# Side-chain substitutions in a minibinder against a 4'-phosphopantetheinyl transferase superfamily protein

The target is a 4'-phosphopantetheinyl transferase superfamily protein from Phyllobacteriaceae, or possibly one domain of it.

Target sequence: MKFKLSHEHRYWWPVTVAVPHPDKDKAGSFLEMSFRMQFEALPREEALALSKKLAGLEPAEAERHRYDDIVRVARDWDEDVLDENDEPIPFSAARLAAFMELSWFRLGVYRAWSSSLVGDAARKGN

Starting binder sequence: SESPAEAIIQAMWDQVQKQARDFFREQAKNGGKSGNPEAEKRFLATLDYMLDRAIRIALELVLAQ

In silico complex, binder last:
């Protein structure tokens, strides 16, 4: 049986990341950085399966980081993701996974993703 | 006014962001290093749990429609 996702199942959503300031004289403040990420919409069956998986999570402090779900649904980011030379970093799942090791980066991405799931009716995709 | 789903998610994110900012400000007092590795480990585990929880709640709210 084939599962098709190609019918208009992707959308762009804004991501804002509060980056801890790198300068010592501005420690405790944050830089807001923005870009857009393309998410794949989850079919109902996959959304239900993910919801059940996440409902089983223990509140204990397991050392497990599971970015597998976001790495699967994130398909692209725009040209505003820049390296230290202000050059765009091409999207890849491997690069996303590497950036997700930064706690402030994954916080911003998860906030955007959760907002996109709920805010669909608020519709920026118009 | 926003839907009950949006209000729940927003309140959760306000709490998560407050805790994260407090943690990063404490790190800044130590020159960007955690002075307490166990506290850092617990913060990161709590953060990741809350990130997964926020997605779960968002999915449940969407699926209820």
């Amino acid at each position: 049986m084939k599962f098709k996702l190609s019918h208009e199942h992707r959308y762009w959503w804004p991501v804002t990341v509060a980056v801890p300031h790198p300068d010592k004289d501005k420690a405790g403040s944050f830089l807001e950085m923005s870009f857009r990420m393309q998410f794949e919409a989850l079919p109902r069956e996959e959304a239900l399966a993910l919801s059940k998986k996440l409902a089983g999570l223990e509140p204990a402090e397991a050392e497990r980081h599971r970015y597998d779900d976001i790495v699967r649904v994130a398909r692209d980011w725009d040209e505003d993701v820049l390296d230290e030379n202000d050059e765009p970093i091409p999207f890849s799942a491997a690069r996303l996974a590497a950036f997700m090791e930064l706690s402030w980066f994954r916080l911003g991405v998860y906030r955007a993703w959760s907002s996109s799931l709920v805010g669909d009716a608020a519709r920026k995709g118009n | 006014s926003e839907s009950p789903a949006e209000a729940i998610i927003q309140a959760m994110w306000d709490q998560v962001q407050k805790q994260a900012r407090d943690f990063f400000r404490e790190q800044a007092k130590n020159g960007g290093k955690s002075g307490n590795p166990e506290a850092e480990k617990r913060f990161l585990a709590t953060l990741d749990y809350m990130l997964d929880r926020a997605i779960r709640i968002a999915l449940e709210l969407v699926l209820a429609q």

Binding was never measured; all structures and outcomes described here are computational predictions.

1. Changing alanine 58 to serine, in the binder's second helix, brought a predicted improvement in binding. Ala58 had packed against target Ser114 and Leu117. Serine kept these contacts and hydrogen-bonded to Ser114, suggesting that a small hydroxyl group suited this partly polar spot. Binder Gln10 also gained hydrogen bonds to target Arg111 and Ser115. This variant became the reference, the design on which further substitutions were made and judged.

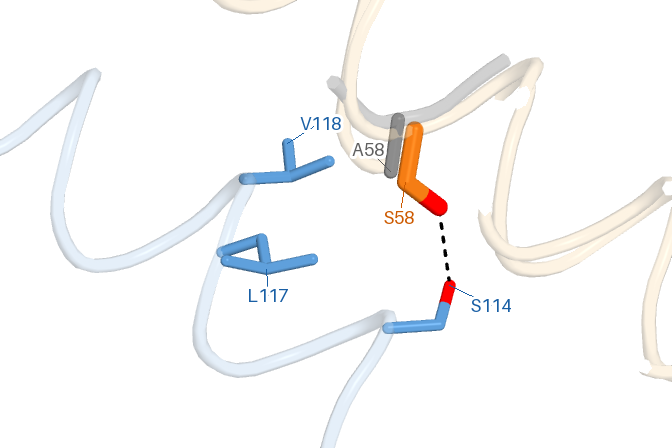
Alanine 58 to serine near target Ser114, Leu117 and Val118, with the old side chain gray, the new one orange and target residues blue. Dashes in these pictures mark polar contacts in a single prediction; a bond that most other predictions lack is treated as absent in the text.

2. With the reference as the baseline, alanine 45 to glutamine left predicted affinity level. Ala45, in the second helix, had only grazed target Ala62, and the longer glutamine found no lasting partner. The substitution was not kept.

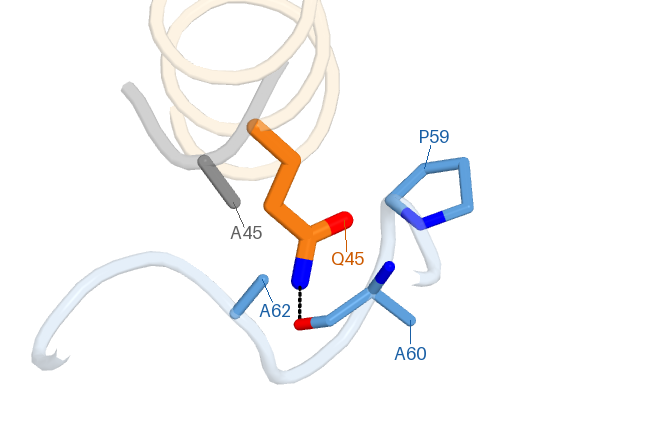
Alanine 45 to glutamine, with target Pro59, Ala60 and Ala62.

3. The variant combining arginine 56 to methionine with glutamate 60 to arginine paralleled the reference in modelled binding. In the second helix, Met56 retained arginine's packing on target Leu54 and Ala55 and added Ser51, while position 60 stayed marginal with either charge. Binder Arg53 gained hydrogen bonds to the target backbone at Leu54 and Ala55, without net benefit. Neither substitution was retained.

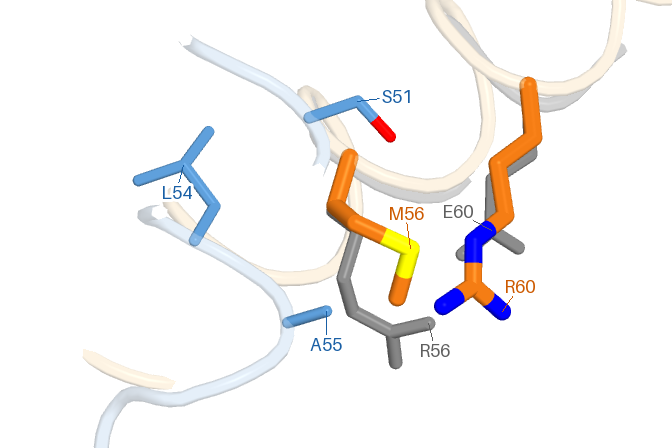
Arginine 56 to methionine and glutamate 60 to arginine, with target Ser51, Leu54 and Ala55.

4. Tyrosine 49 to histidine rendered the binder no more or less sticky toward the target in the prediction. Tyr49, in the second helix, had rested on target Pro59, whereas the smaller ring merely brushed Pro59 and Arg66. That packing appeared dispensable, and the reference stood.

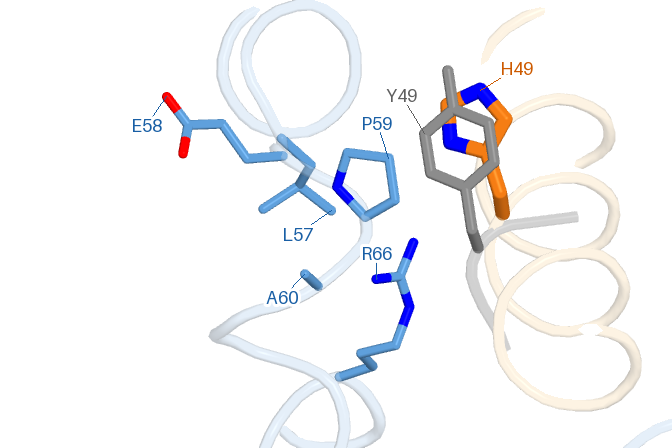
Tyrosine 49 to histidine, with target Leu57, Pro59 and Arg66.

5. The computed affinity of the isoleucine 9 to glutamate variant came out even with the reference. Like Ile9, this first-helix glutamate packed on target Val118, and it added a salt bridge to Arg111 and hydrogen bonds to Ser114 and the Ser115 backbone. However, binder Asp14 and Gln17 lost their bonds to Arg111, and Gln10 its bond to Ser115. The new polar contacts may simply have displaced existing ones. Isoleucine stayed.

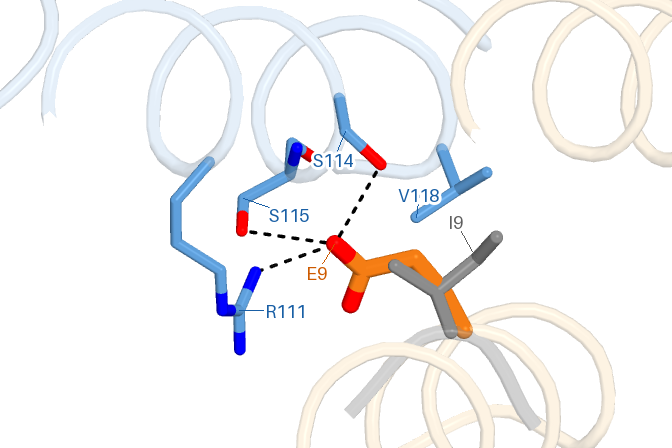
Isoleucine 9 to glutamate, with target Arg111, Ser114, Ser115 and Val118.

6. With leucine 59 changed to alanine, the binder was expected to bind less tightly. Leu59 had reached from the second helix to target Ala47, Leu50, Ser51 and Leu117, bridging two helical segments. Alanine made only faint contact with Ala47, probably leaving this largely nonpolar space unfilled. Leucine was retained.

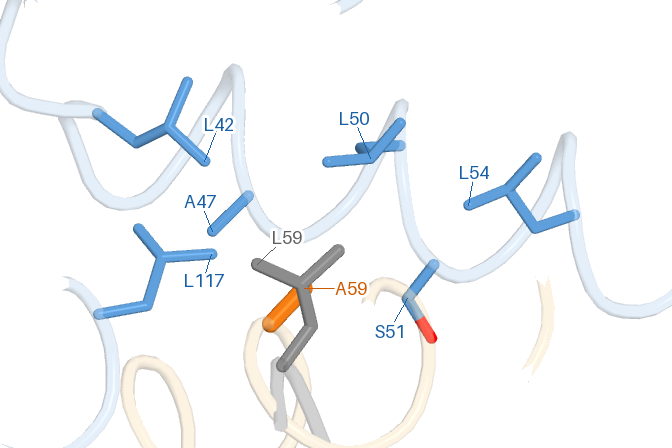
Leucine 59 to alanine, with target Ala47, Leu50, Ser51 and Leu117.

7. Introducing aspartate 48 to glutamate, in the second helix, produced a decline in predicted binding. Both residues formed a salt bridge with target Arg106, and glutamate also packed against it, so the contacts did not explain the loss. The longer, more flexible side chain may have been costlier to hold in place. The substitution was discarded.

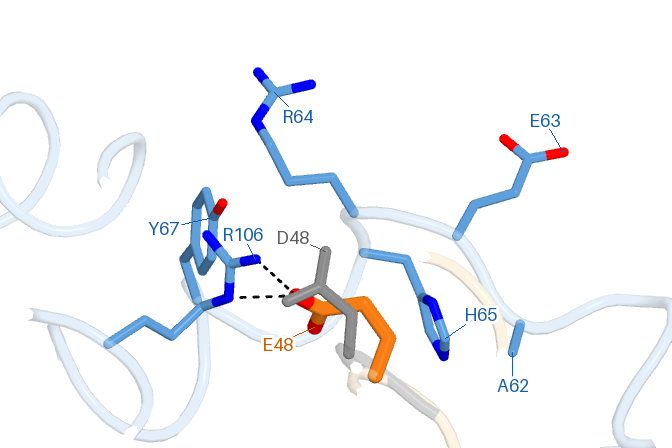
Aspartate 48 to glutamate, with target Arg64, His65, Tyr67 and Arg106.

8. Measured against the reference in the prediction, isoleucine 9 to alanine lowered affinity. Alanine scarcely reached target Val118, on which Ile9 had packed, and neighboring binder Gln10 lost its hydrogen bonds to target Arg111 and Ser115. Since glutamate had been tolerated here, reach seemed to matter more than hydrophobicity. Isoleucine again stayed.

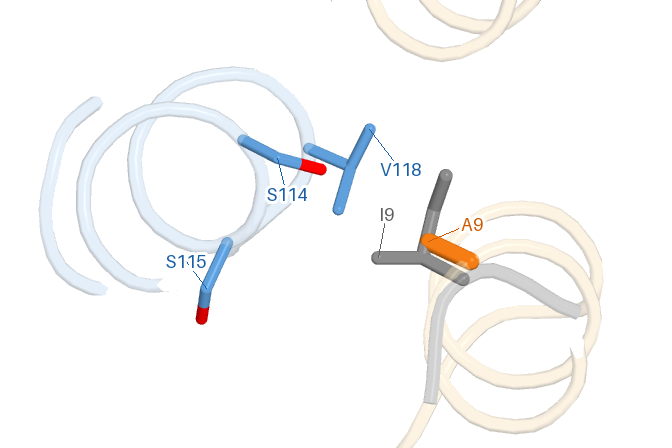
Isoleucine 9 to alanine, with target Ser114, Ser115 and Val118.

9. The variant pairing leucine 51 to lysine with isoleucine 55 to phenylalanine underperformed the reference by a large margin in predicted binding. On the second helix, Leu51 had packed on target Arg106, Leu107 and Tyr110, and Ile55 on Leu54, Tyr110, Trp113, Ser114 and Leu117. The variant could not be placed reliably on the target, so its contacts were unknown. A positive charge beside Arg106, a rigid ring in a crowded site, or both could have been responsible. The pair was dropped.

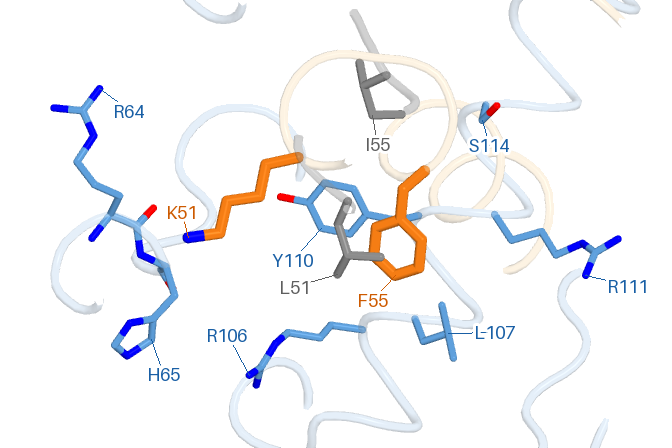
Leucine 51 to lysine and isoleucine 55 to phenylalanine, laid onto the earlier design's pose, with target Arg106, Leu107, Tyr110 and Ser114.

10. Isoleucine 55 to glutamate left the modelled binder about as sticky as the reference. Glutamate kept contact with target Leu54 and Trp113, gave up Tyr110, Ser114 and Leu117, and lay near the like charge of Asp69. Such changes would ordinarily be costly. New hydrogen bonds involving binder Trp13 and Arg56 may have compensated, but the tolerance was not clearly explained. The reference was unchanged.

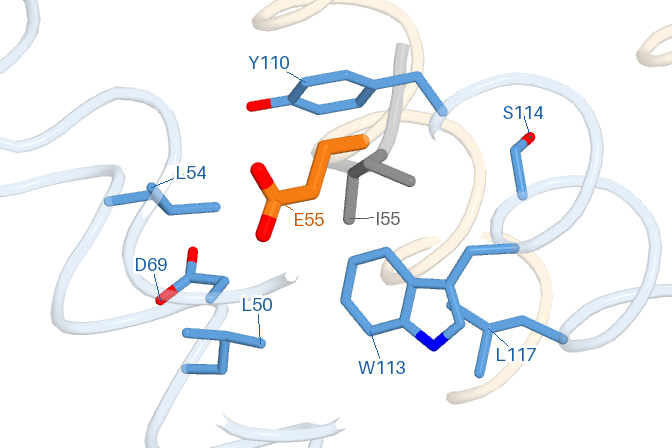
Isoleucine 55 to glutamate, with target Leu54, Asp69, Tyr110 and Trp113.

11. For valine 62 to glycine, predicted affinity came out even with the reference. Val62, near the end of the second helix, had packed on target Leu117, Val118 and Ala121, while glycine only skimmed Leu117. Binder Glu60 gained a hydrogen bond to target Ser51. Packing at this end seemed less important than at Leu59, although valine was kept.

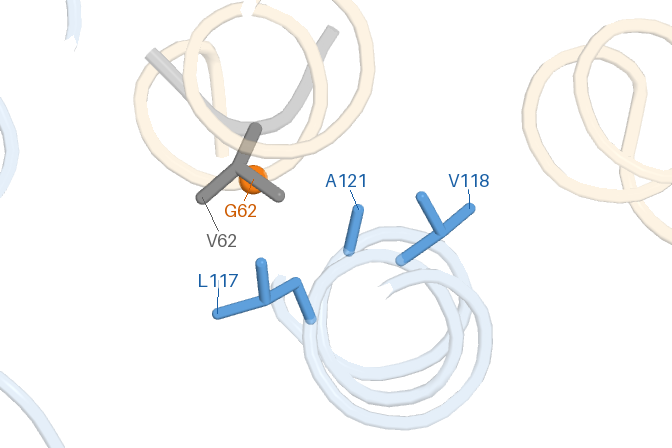
Valine 62 to glycine, with target Leu117, Val118 and Ala121.

12. With valine 16 changed to alanine, the binder was expected to bind more tightly. Either first-helix residue made only slight contact with target Leu107, so the effect was probably indirect. Binder Phe24 and Leu47 gained packing on target Pro20 and Leu107, respectively, and Trp13 gained a backbone hydrogen bond with Arg111, while Gln10 and Gln17 lost bonds to Ser115 and Arg111. Alanine, which is small and favors helices, may have let the binder settle more closely. This variant became the reference.

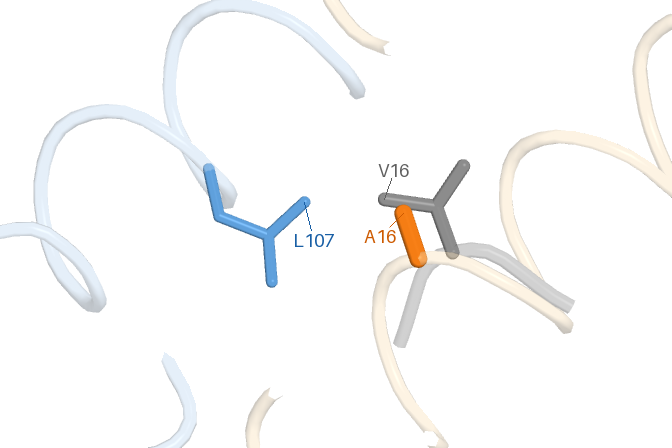
Valine 16 to alanine, with target Leu107.

13. Introducing arginine 56 to alanine gave no appreciable shift in computed binding. Arg56 had packed on target Ser51, Leu54 and Ala55. Alanine still touched Leu54 and Ala55 and met Ser51 through a backbone hydrogen bond, suggesting that arginine's long, charged end contributed little. The substitution was not adopted.

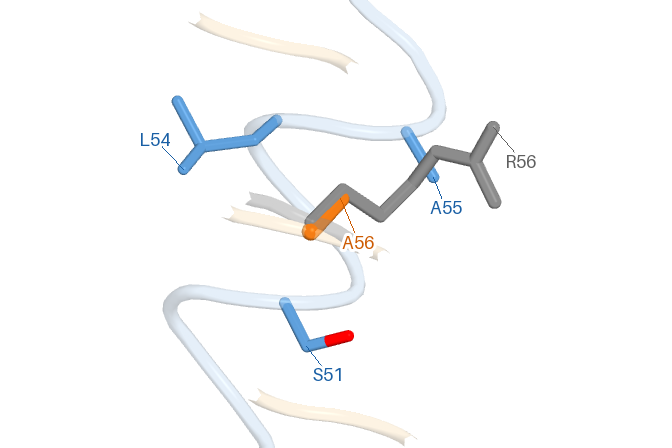
Arginine 56 to alanine, with target Ser51, Leu54 and Ala55.

14. Relative to the reference, serine 3 to glutamate kept predicted affinity at baseline. Neither residue, in the binder's N-terminal loop, made persistent contact with the target, so the added charge had no evident partner. Serine remained.

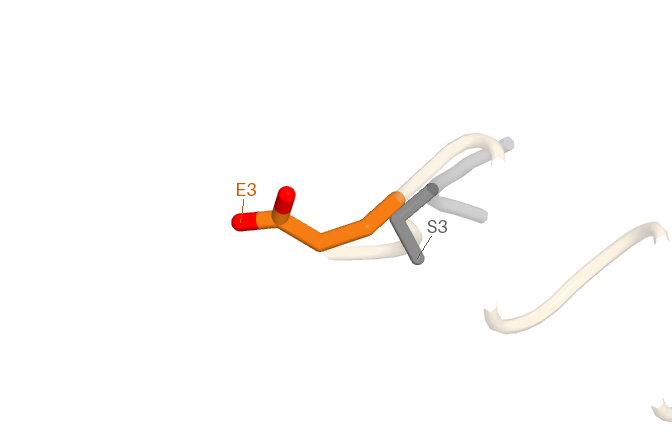
Serine 3 to glutamate, with no target residue close enough to be drawn.

15. The variant carrying arginine 21 to lysine and isoleucine 55 to methionine outperformed the reference in modelled binding. Lys21, in the first helix, packed on target Phe30 as arginine had. Met55 kept isoleucine's contacts with target Tyr110, Trp113 and Ser114 but not Leu54. Binder Gln17 gained packing on target Leu107, while Ile9, Leu47 and Leu51 lost it on Val118, Leu107 and Tyr110, respectively. Flexible methionine may have fitted the aromatic surface better, but the contacts offered no clear explanation, and neither substitution was tested alone. Both entered the reference.

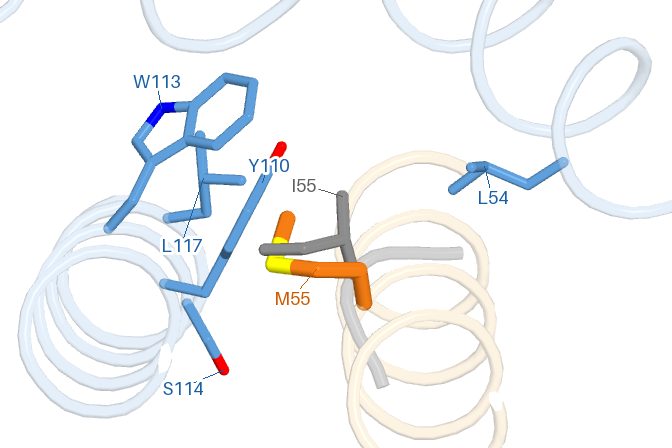
Isoleucine 55 to methionine, with target Leu54, Tyr110, Trp113 and Ser114.

16. Together, glutamate 6 to lysine and isoleucine 57 to alanine made the binder no more or less sticky by prediction. Glu6, in the first helix, had packed on target Val118, which lysine hardly reached. Position 57, in the second helix, had no stable target contact before or after. Both positions appeared peripheral, and neither change was kept.

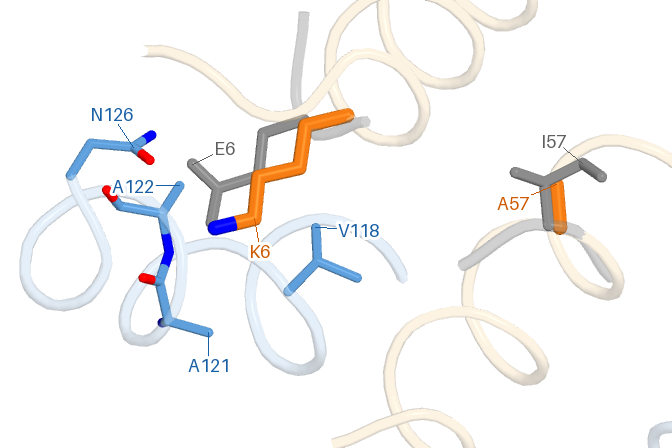
Glutamate 6 to lysine and isoleucine 57 to alanine, with target Val118, Ala121 and Ala122.

17. The predicted affinity of the aspartate 52 to alanine variant came out level with the reference. Asp52, in the second helix, had packed on target Leu54 without forming a salt bridge. Alanine only brushed Leu54 and Leu57, but binder Met55 now packed on Leu54, perhaps making up the difference. Aspartate stayed.

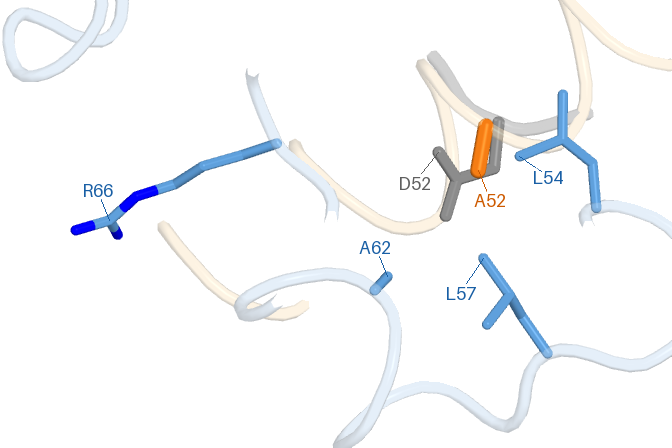
Aspartate 52 to alanine, with target Leu54, Leu57, Ala62 and Arg66.

18. With leucine 44 changed to asparagine, the binder was expected to bind about as tightly as before. Leu44, in the second helix, had lightly touched target Ser103 and Arg106, and asparagine formed a hydrogen bond to Arg106. At the interface's edge, such a bond may gain little over one to water. The substitution was set aside.

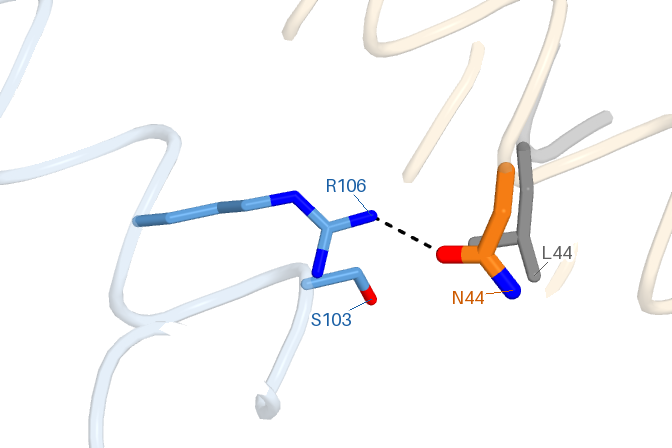
Leucine 44 to asparagine, with target Ser103 and Arg106.

19. Introducing arginine 56 to alanine together with leucine 61 to phenylalanine gave no real shift in predicted binding. Ala56 again kept contact with target Leu54 and Ala55 and made a backbone hydrogen bond with Ser51. Phe61, late in the second helix, packed on target Val118 as leucine had, so the larger ring found no new partner. Neither was carried forward.

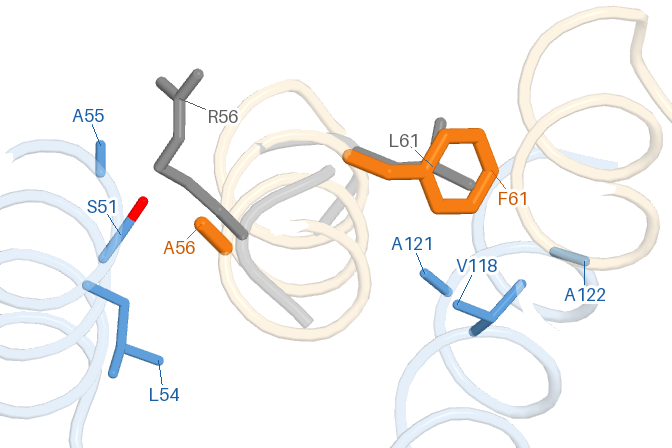
Arginine 56 to alanine and leucine 61 to phenylalanine, with target Ser51, Leu54, Ala55 and Val118.

The best design overall was variant 15, which combined valine 16 to alanine, arginine 21 to lysine, isoleucine 55 to methionine and alanine 58 to serine. It was predicted to bind far better than the starting design, with a confidently modelled interface.

Final binder sequence: SESPAEAIIQAMWDQAQKQAKDFFREQAKNGGKSGNPEAEKRFLATLDYMLDRAMRISLELVLAQ

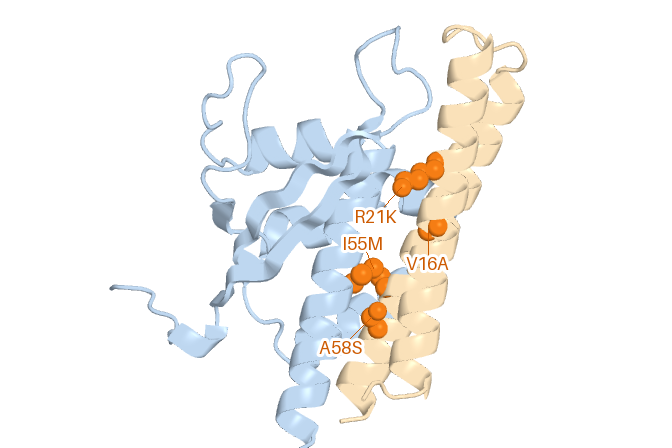
The final complex, with the target pale blue, the binder pale orange and side chains that differ from the start as orange spheres.

The predictions favored a binder whose two helices covered the target's helical surface from Ser103 to Val118. On the second helix, they favored a sizable nonpolar residue, Leu59, against target Ala47, Leu50 and Ser51; a small hydrogen-bonding residue, Ser58, at target Ser114; and a short acidic residue, Asp48, paired with target Arg106 and Arg66. Binder Leu51 lay against target Arg106 and Leu107, and Met55, favored together with Lys21, against Tyr110 and Trp113.

On the first helix, the predictions favored a small residue at position 16 and one longer than alanine at position 9. Binder Trp13 covered target Leu107, Tyr110, Arg111 and Ser114; Gln10 and Asp14 gave Arg111 polar partners; Phe24 lay on target Pro20, Phe30 and Trp104; and the second helix's Leu63 met target Arg44, Ala47 and Leu48. These five were never varied, so their importance was inferred from contacts alone.

Extra polar contacts at the margins brought no predicted gain. The changes the predictions advised avoiding were alanine at binder position 9 or 59, glutamate at 48 and, above all, lysine at 51 combined with phenylalanine at 55.